Side-chain edits in a minibinder against a class-I glutamine amidotransferase

The target was a class-I glutamine amidotransferase from Hyphomicrobiaceae, or possibly one domain of it.

Target sequence: MKPIRIFRHEDWIHPGRLTQFLNAESVPWELVRIDQGDPVPQTIDDVAGLVFLGGTMSVNDDFPWLLDEMALIRKAAAQDVPMLGHCLGSQLIAKALGGVVAPMPDKEIGWWQVTKCDNPVAREWLADTPDPVEILIWHHEAFTLPPGAAPLYSSPFCAEQAYVRGNAVATVAHPEVTPELLGSWLDLYGYDIEPTVPSVQSIEQIREDLPKRCVAMHAALTDRLYEKWLARIVAYAQTREHSAA

Starting binder, 71 residues: SREEEMERLDEEFMRLFIRLEKNPNLTALQKYELRQMHTEFFEAKQAGNIEEMEEALAALKEFDEEYGGQQ

Predicted structure:
Amino acid sequence: MKPIRIFRHEDWIHPGRLTQFLNAESVPWELVRIDQGDPVPQTIDDVAGLVFLGGTMSVNDDFPWLLDEMALIRKAAAQDVPMLGHCLGSQLIAKALGGVVAPMPDKEIGWWQVTKCDNPVAREWLADTPDPVEILIWHHEAFTLPPGAAPLYSSPFCAEQAYVRGNAVATVAHPEVTPELLGSWLDLYGYDIEPTVPSVQSIEQIREDLPKRCVAMHAALTDRLYEKWLARIVAYAQTREHSAA
Amino acid sequence: SREEEMERLDEEFMRLFIRLEKNPNLTALQKYELRQMHTEFFEAKQAGNIEEMEEALAALKEFDEEYGGQQ
């Protein structure tokens, strides 16, 4: 199988649970370190799928690599290449495919219950996920759904939390966090947390029962979502093998 | 003490960083540079490296002199 190509935008915002999952499934992957100046590869024939991770910037910022990633996303979508987006990555996919990304009135930060959307795509993708489910959320911008997307789940403060469009699945939330990863974010990025509105929990609230919450989220949502997405990766890889033969 | 010096550096750095991070007149590139200086300071602090903490603070003060009063 060709590798999953993962785009990292901040050194401290690494793949977390995703690469633990891929390693356990013996799925090869490679990292593009945008934060270290790696160029955005424009090829899609050499991958089984693409992943776009989070970051501290906006998709609307004036960085050339944002445009390069969105061009890659459009090419990948046209050929139905499986894609996965977390936080910034979900917003990149949405904007590239015709959605709009803009600030919300308030940040949404903390462990929040999300509820499944009522549509056939959400029922299929979230069949094994409880309703509601608690997940880690940390964002200030929201996307509109790109054309052809079906919404998956919503939070109390943001209706459009996640979607599926073709072989792309995206969530503005952070299902990939581990206790170690989220702990480091609270230490490094804790200045971003001002719990002065209902949608923002305090650092102390977010740290409470951190290992237990991560394990619960991984079992209830993260691994289930990755399993469904991996099935698309395998199907895509098989289609490519038959065509190339 | 070493711990007191590290706390003094952290307090000074974070006070200045938070003020700059909230400045609406910084460009996206300037905000990115600011956040990289903060990451370097954070890594130095985790390593207990006072010299690197001081270097990062000096860089932040230079950034403030150049961009902190930007309109």

The target's site combined helical residues (Ser184, Asp187, Leu188, Tyr191) with loop residues (Glu10, Asp11, Trp12, Asp35, Thr56, Met57, Asp61, Phe63, Glu194), and the binder faced it with its first two helices. All structures and binding effects here were model predictions, so experiments might show something different.

The first round tried Tyr32Lys + Gln36Tyr in the binder's second helix. Tyr32 had rested against target Phe63, while Gln36 grazed target Glu10. Predicted binding was greatly reduced, and no reliable pose emerged. Losing an aromatic pairing may have hurt, but the two edits could not be separated.

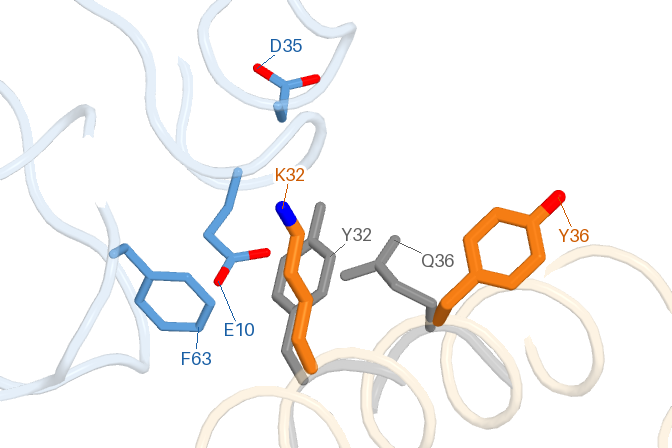
Tyr32Lys + Gln36Tyr overlaid on the earlier pose, with old side chains in gray, new ones in orange, and target Glu10, Asp35 and Phe63 in blue. Each close-up shows one of several predicted models, with close polar atoms joined by dashes; the text follows the consensus of the predictions, so the two can differ.

Next came His38Asn, on the same helix, where the histidine lay against target Leu188 and Tyr191. Predicted binding improved, making this the best design so far. Asn38 exchanged that packing for a hydrogen bond to the backbone of Leu188. Its small amide probably suited the exposed backbone better than the ring had.

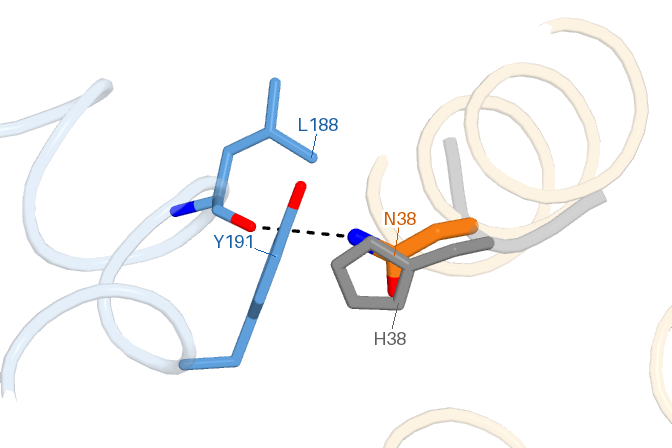
His38Asn beside target Leu188 and Tyr191.

Glu43Leu replaced a second-helix residue that packed and hydrogen-bonded with target Trp12 but sat near the like charge of target Asp11. It scored below the best design so far. Leucine kept the packing and removed the repulsion, yet could not hydrogen-bond, suggesting that the bond was worth more than the nearby charge cost.

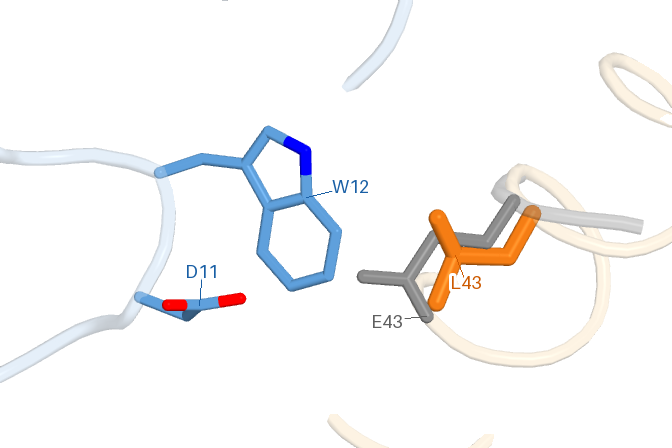
Glu43Leu with target Asp11 and Trp12.

On the binder's first helix, Ile18Ala trimmed a side chain that leaned on target Tyr191. Predicted binding was essentially unchanged. Alanine made no consistent contact with the target, so the isoleucine's packing apparently contributed little.

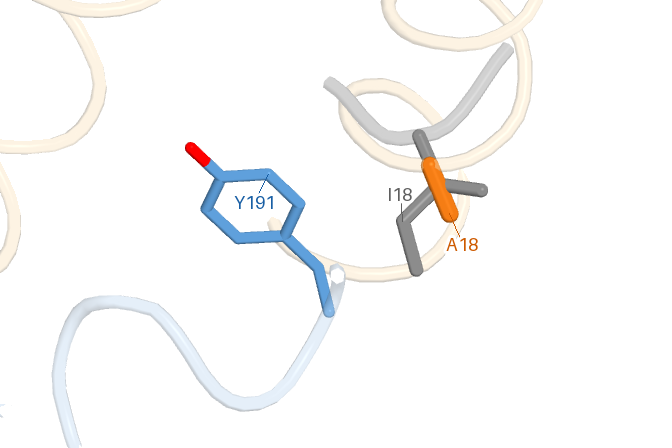
Ile18Ala near target Tyr191.

Glu21Asp shortened another first-helix residue lying against target Tyr191. The variant scored about level with the best design so far. Asp21 only brushed the ring; elsewhere, binder Gln46 gained packing with target Trp12 and binder Arg35 lost its packing with target Thr56. These shifts may have been minor or may have cancelled out.

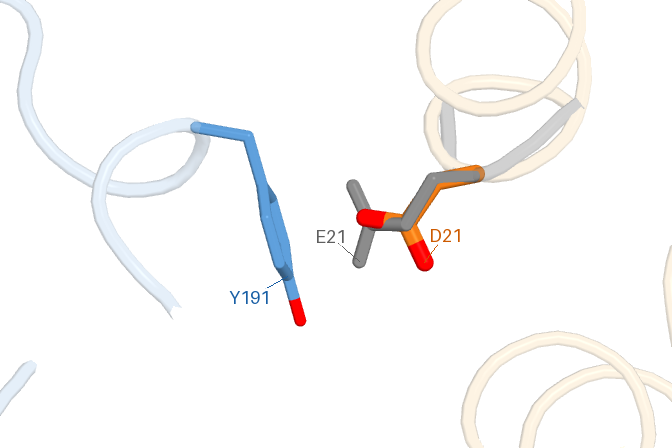
Glu21Asp near target Tyr191.

The following round paired Arg35His + Glu43Lys. Binder Arg35 had lain against target Thr56 and hydrogen-bonded to its backbone, while Glu43 held target Trp12. The pair was far inferior by the score. His35 still hydrogen-bonded to Thr56, Lys43 formed a salt bridge with target Asp11, and binder Gln46 settled against Trp12. Those contacts apparently could not replace what the arginine and glutamate had supplied, though neither edit could be singled out.

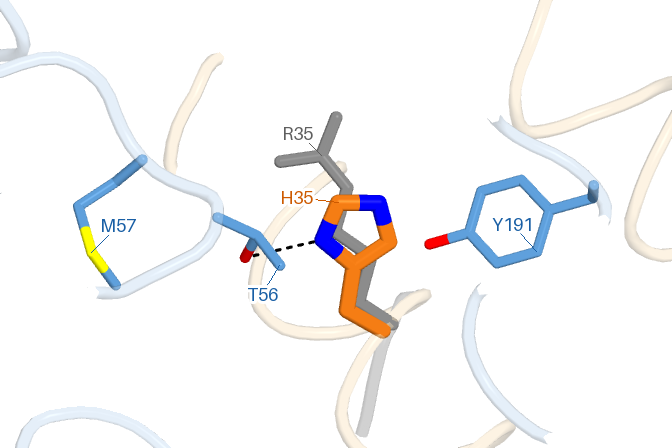
Arg35His with target Thr56, Met57 and Tyr191.

Phe17Tyr + Glu21Arg changed two first-helix residues that both contacted target Tyr191. Together they were predicted to destabilize the complex severely, and the binder could not be placed with confidence. The added hydroxyl or the longer, oppositely charged side chain might have disturbed the fit around that ring.

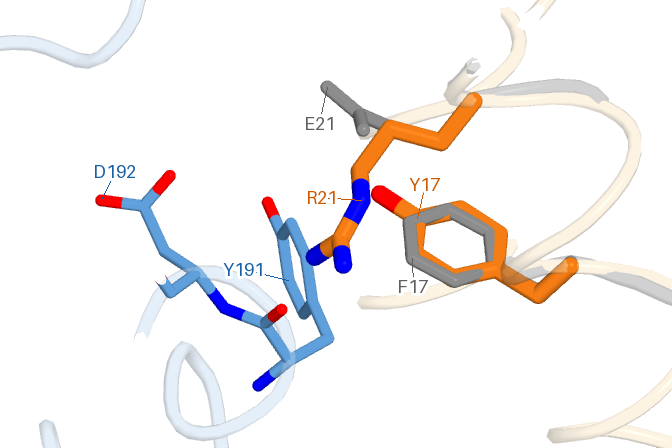
Phe17Tyr + Glu21Arg superimposed on the earlier pose, with target Tyr191 and Asp192.

Ile18Val removed one carbon from the binder isoleucine beside target Tyr191. There was no real change in predicted binding. Valine made only a glancing contact, which agreed with the alanine result: bulk here seemed dispensable.

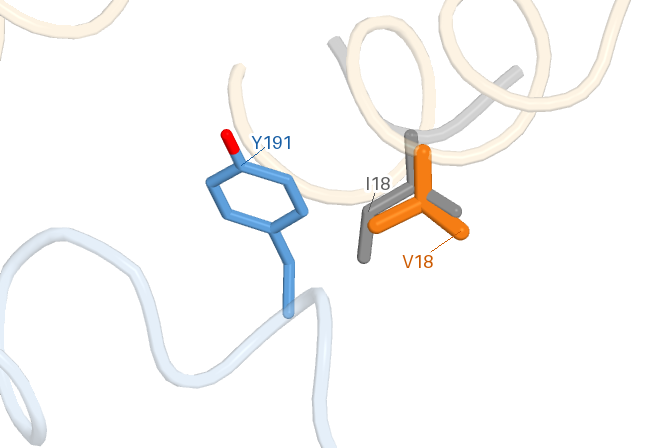
Ile18Val next to target Tyr191.

Back on the second helix, Thr39Lys replaced a residue just within reach of target Trp12 and Leu188. It scored about the same as the best design so far and was not kept. Lys39 lay against Trp12 and target Asp11, forming a salt bridge with the latter. The cost of desolvating the charges and ordering a flexible side chain may have offset those contacts.

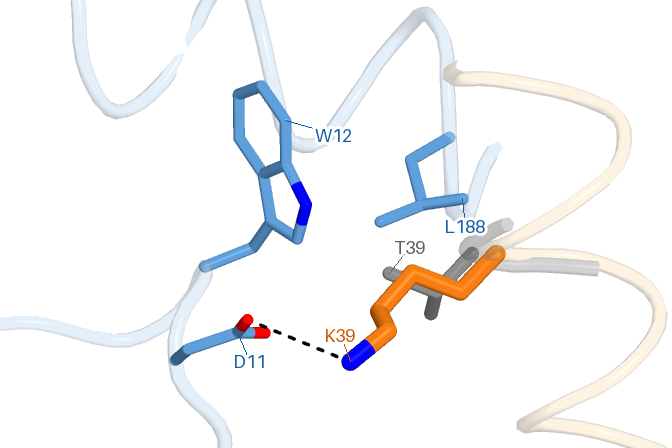
Thr39Lys among target Asp11, Trp12 and Leu188.

Glu21Arg + Glu43Tyr altered the binder glutamates that met target Tyr191 and Trp12, respectively. The variant scored far below the best design so far and yielded no dependable pose. Glu21Arg had now appeared in two such pairs, but since even leucine at position 43 had lowered predicted binding, the arginine could not take sole blame.

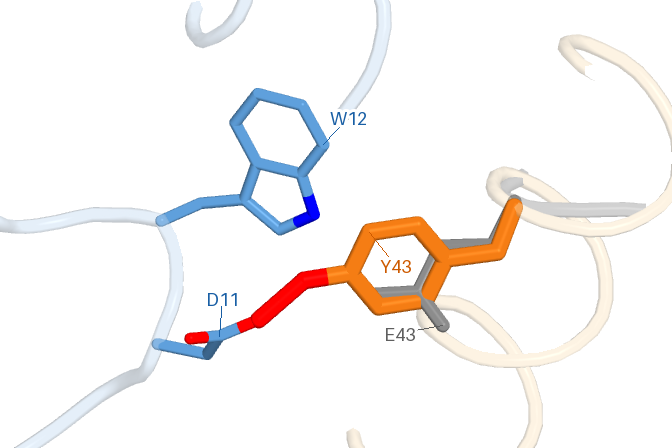
Glu43Tyr with target Asp11 and Trp12.

Another round combined Ala28Leu + Phe42Arg in the second helix. Ala28 had nestled against target Asp61 and Phe63, and Phe42 against target Trp12, Asp187 and Leu188. Predicted binding was sharply reduced, leaving the binder's placement uncertain. Crowding at position 28 and putting a charge into a largely nonpolar contact at 42 were both plausible causes.

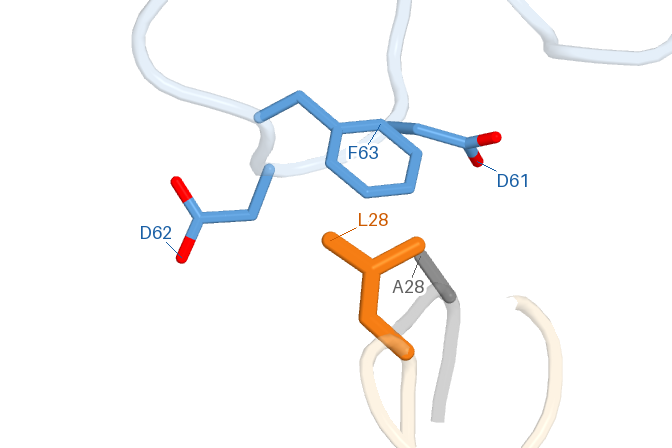
Ala28Leu beside target Asp61, Asp62 and Phe63.

Lys22Arg swapped the first-helix residue that formed a salt bridge with target Glu194. The two versions were about equal by the score. Arginine preserved the bridge, so either positive side chain seemed adequate.

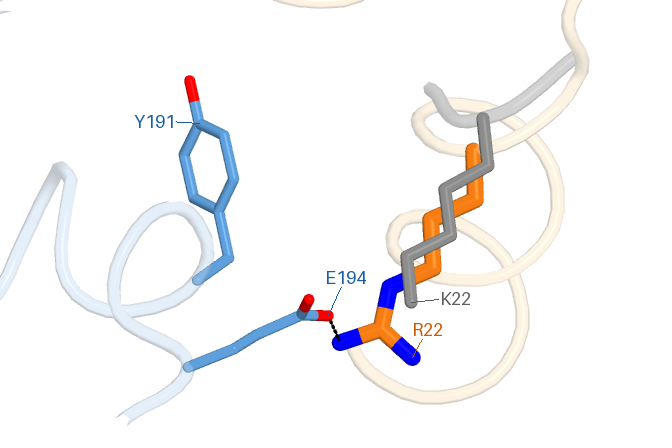
Lys22Arg with target Tyr191 and Glu194.

Phe42Asn + Glu43Gln changed the adjacent binder residues that both lay against target Trp12. The pair was predicted to destabilize the complex strongly. Asn42 retained target Leu188 but lost Trp12 and Asp187, while Gln43 packed against Trp12 without the hydrogen bond. Either loss could have contributed.

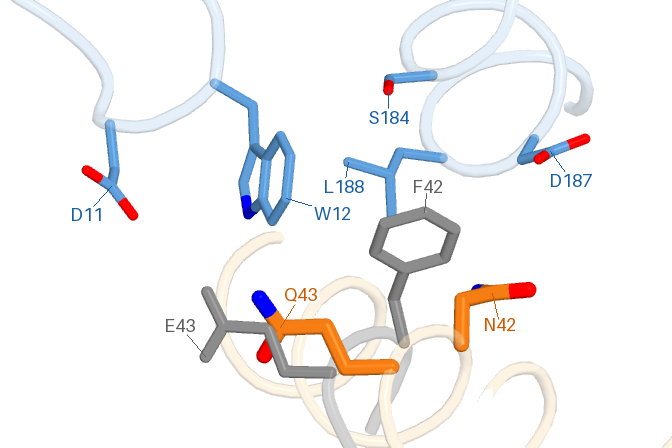
Phe42Asn + Glu43Gln with target Asp11, Trp12, Ser184, Asp187 and Leu188.

Ala28Gln enlarged the binder alanine next to target Asp61 and Phe63. This variant was inferior by the score. Gln28 contacted Asp61 and target Asp62 and hydrogen-bonded to the latter's backbone, but no longer packed against Phe63; binder Arg35 also lost its packing with target Thr56. A small residue probably let the helix sit more snugly, which would fit the earlier leucine variant too.

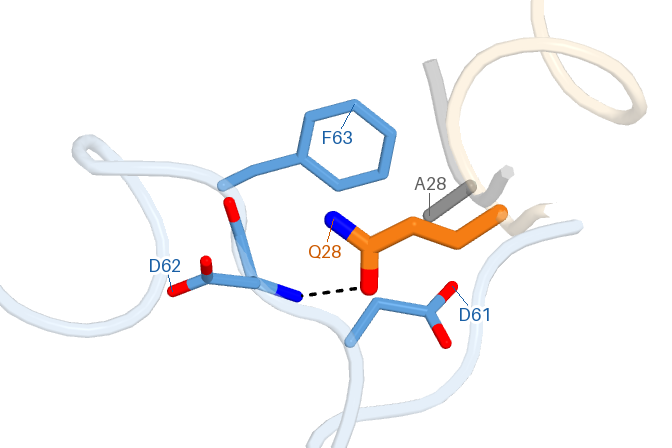
Ala28Gln beside target Asp61, Asp62 and Phe63.

Met14Phe + Leu29Ile made one edit in each of the binder's first two helices, where Met14 grazed target Tyr191 and Leu29 grazed target Phe63. Predicted binding was much reduced, and no trustworthy pose was found. Such light original contacts did not explain so large an effect.

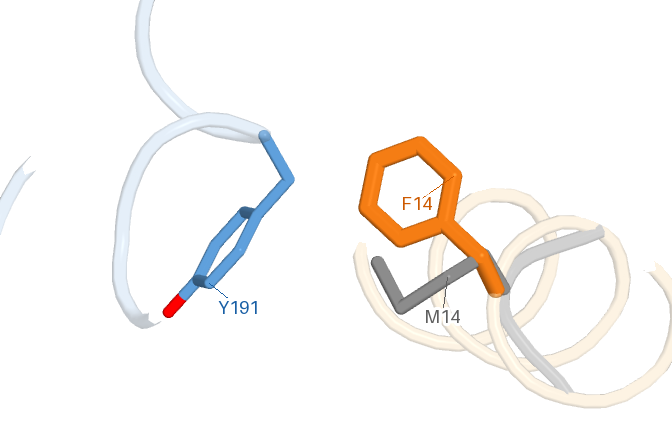
Met14Phe overlaid on the earlier pose, with target Tyr191.

Leu29Gln + Thr39Val changed two second-helix residues with marginal contacts, Leu29 to target Phe63 and Thr39 to target Trp12 and Leu188. The pair scored above the best design so far and took its place. Gln29 still only skimmed Phe63, whereas Val39 packed against Leu188. Replacing a hydroxyl with a methyl beside a leucine may have helped, as might a more polar residue at the rim, but neither edit was tested alone.

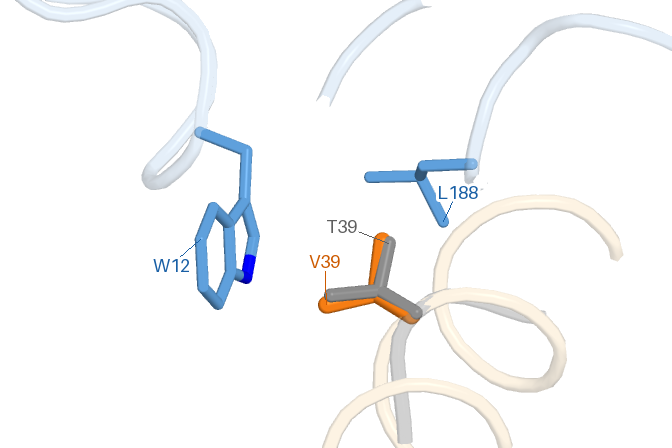
Thr39Val with target Trp12 and Leu188.

The best design overall carried His38Asn + Leu29Gln + Thr39Val. Its predicted binding was improved over the start, and its interface was modelled with confidence.

Final binder: SREEEMERLDEEFMRLFIRLEKNPNLTAQQKYELRQMNVEFFEAKQAGNIEEMEEALAALKEFDEEYGGQQ

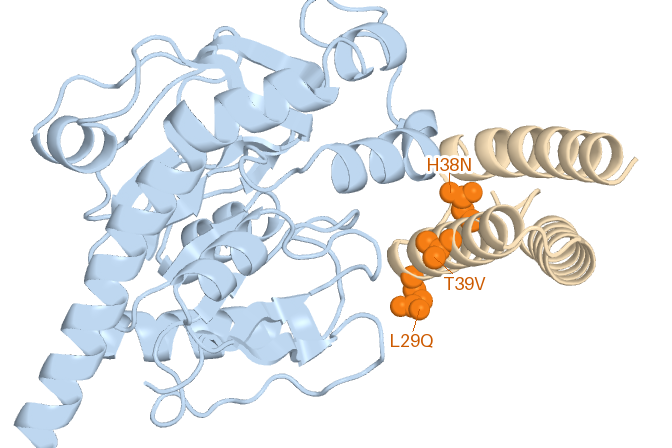
The final complex, with the target in pale blue, the binder in pale orange and the side chains that differ from the start as orange spheres.

For this target, the predictions favored an interface carried mainly by the binder's second helix. The clearest preferences, from single edits, were a small alanine at binder position 28 against target Asp61 and Phe63, asparagine at 38 to bond with the backbone of target Leu188, and glutamate at 43 to bond with target Trp12. With less certainty, since their evidence came from paired edits, they favored aromatic Tyr32 against target Met57 and Phe63, Arg35 reaching the backbone of target Thr56, nonpolar Val39 against Leu188 (alongside Gln29), and aromatic Phe42 across Trp12, Asp187 and Leu188.

On the first helix, the preferred design kept Phe17 against target Tyr191 and a positive residue at 22 for target Glu194, while positions 18 and 21 tolerated shorter side chains. The predictions argued against enlarging position 28, giving up the hydrogen bond at 43, or replacing the interface aromatics with polar or charged residues. Neither variant that added a salt bridge to target Asp11 improved predicted binding.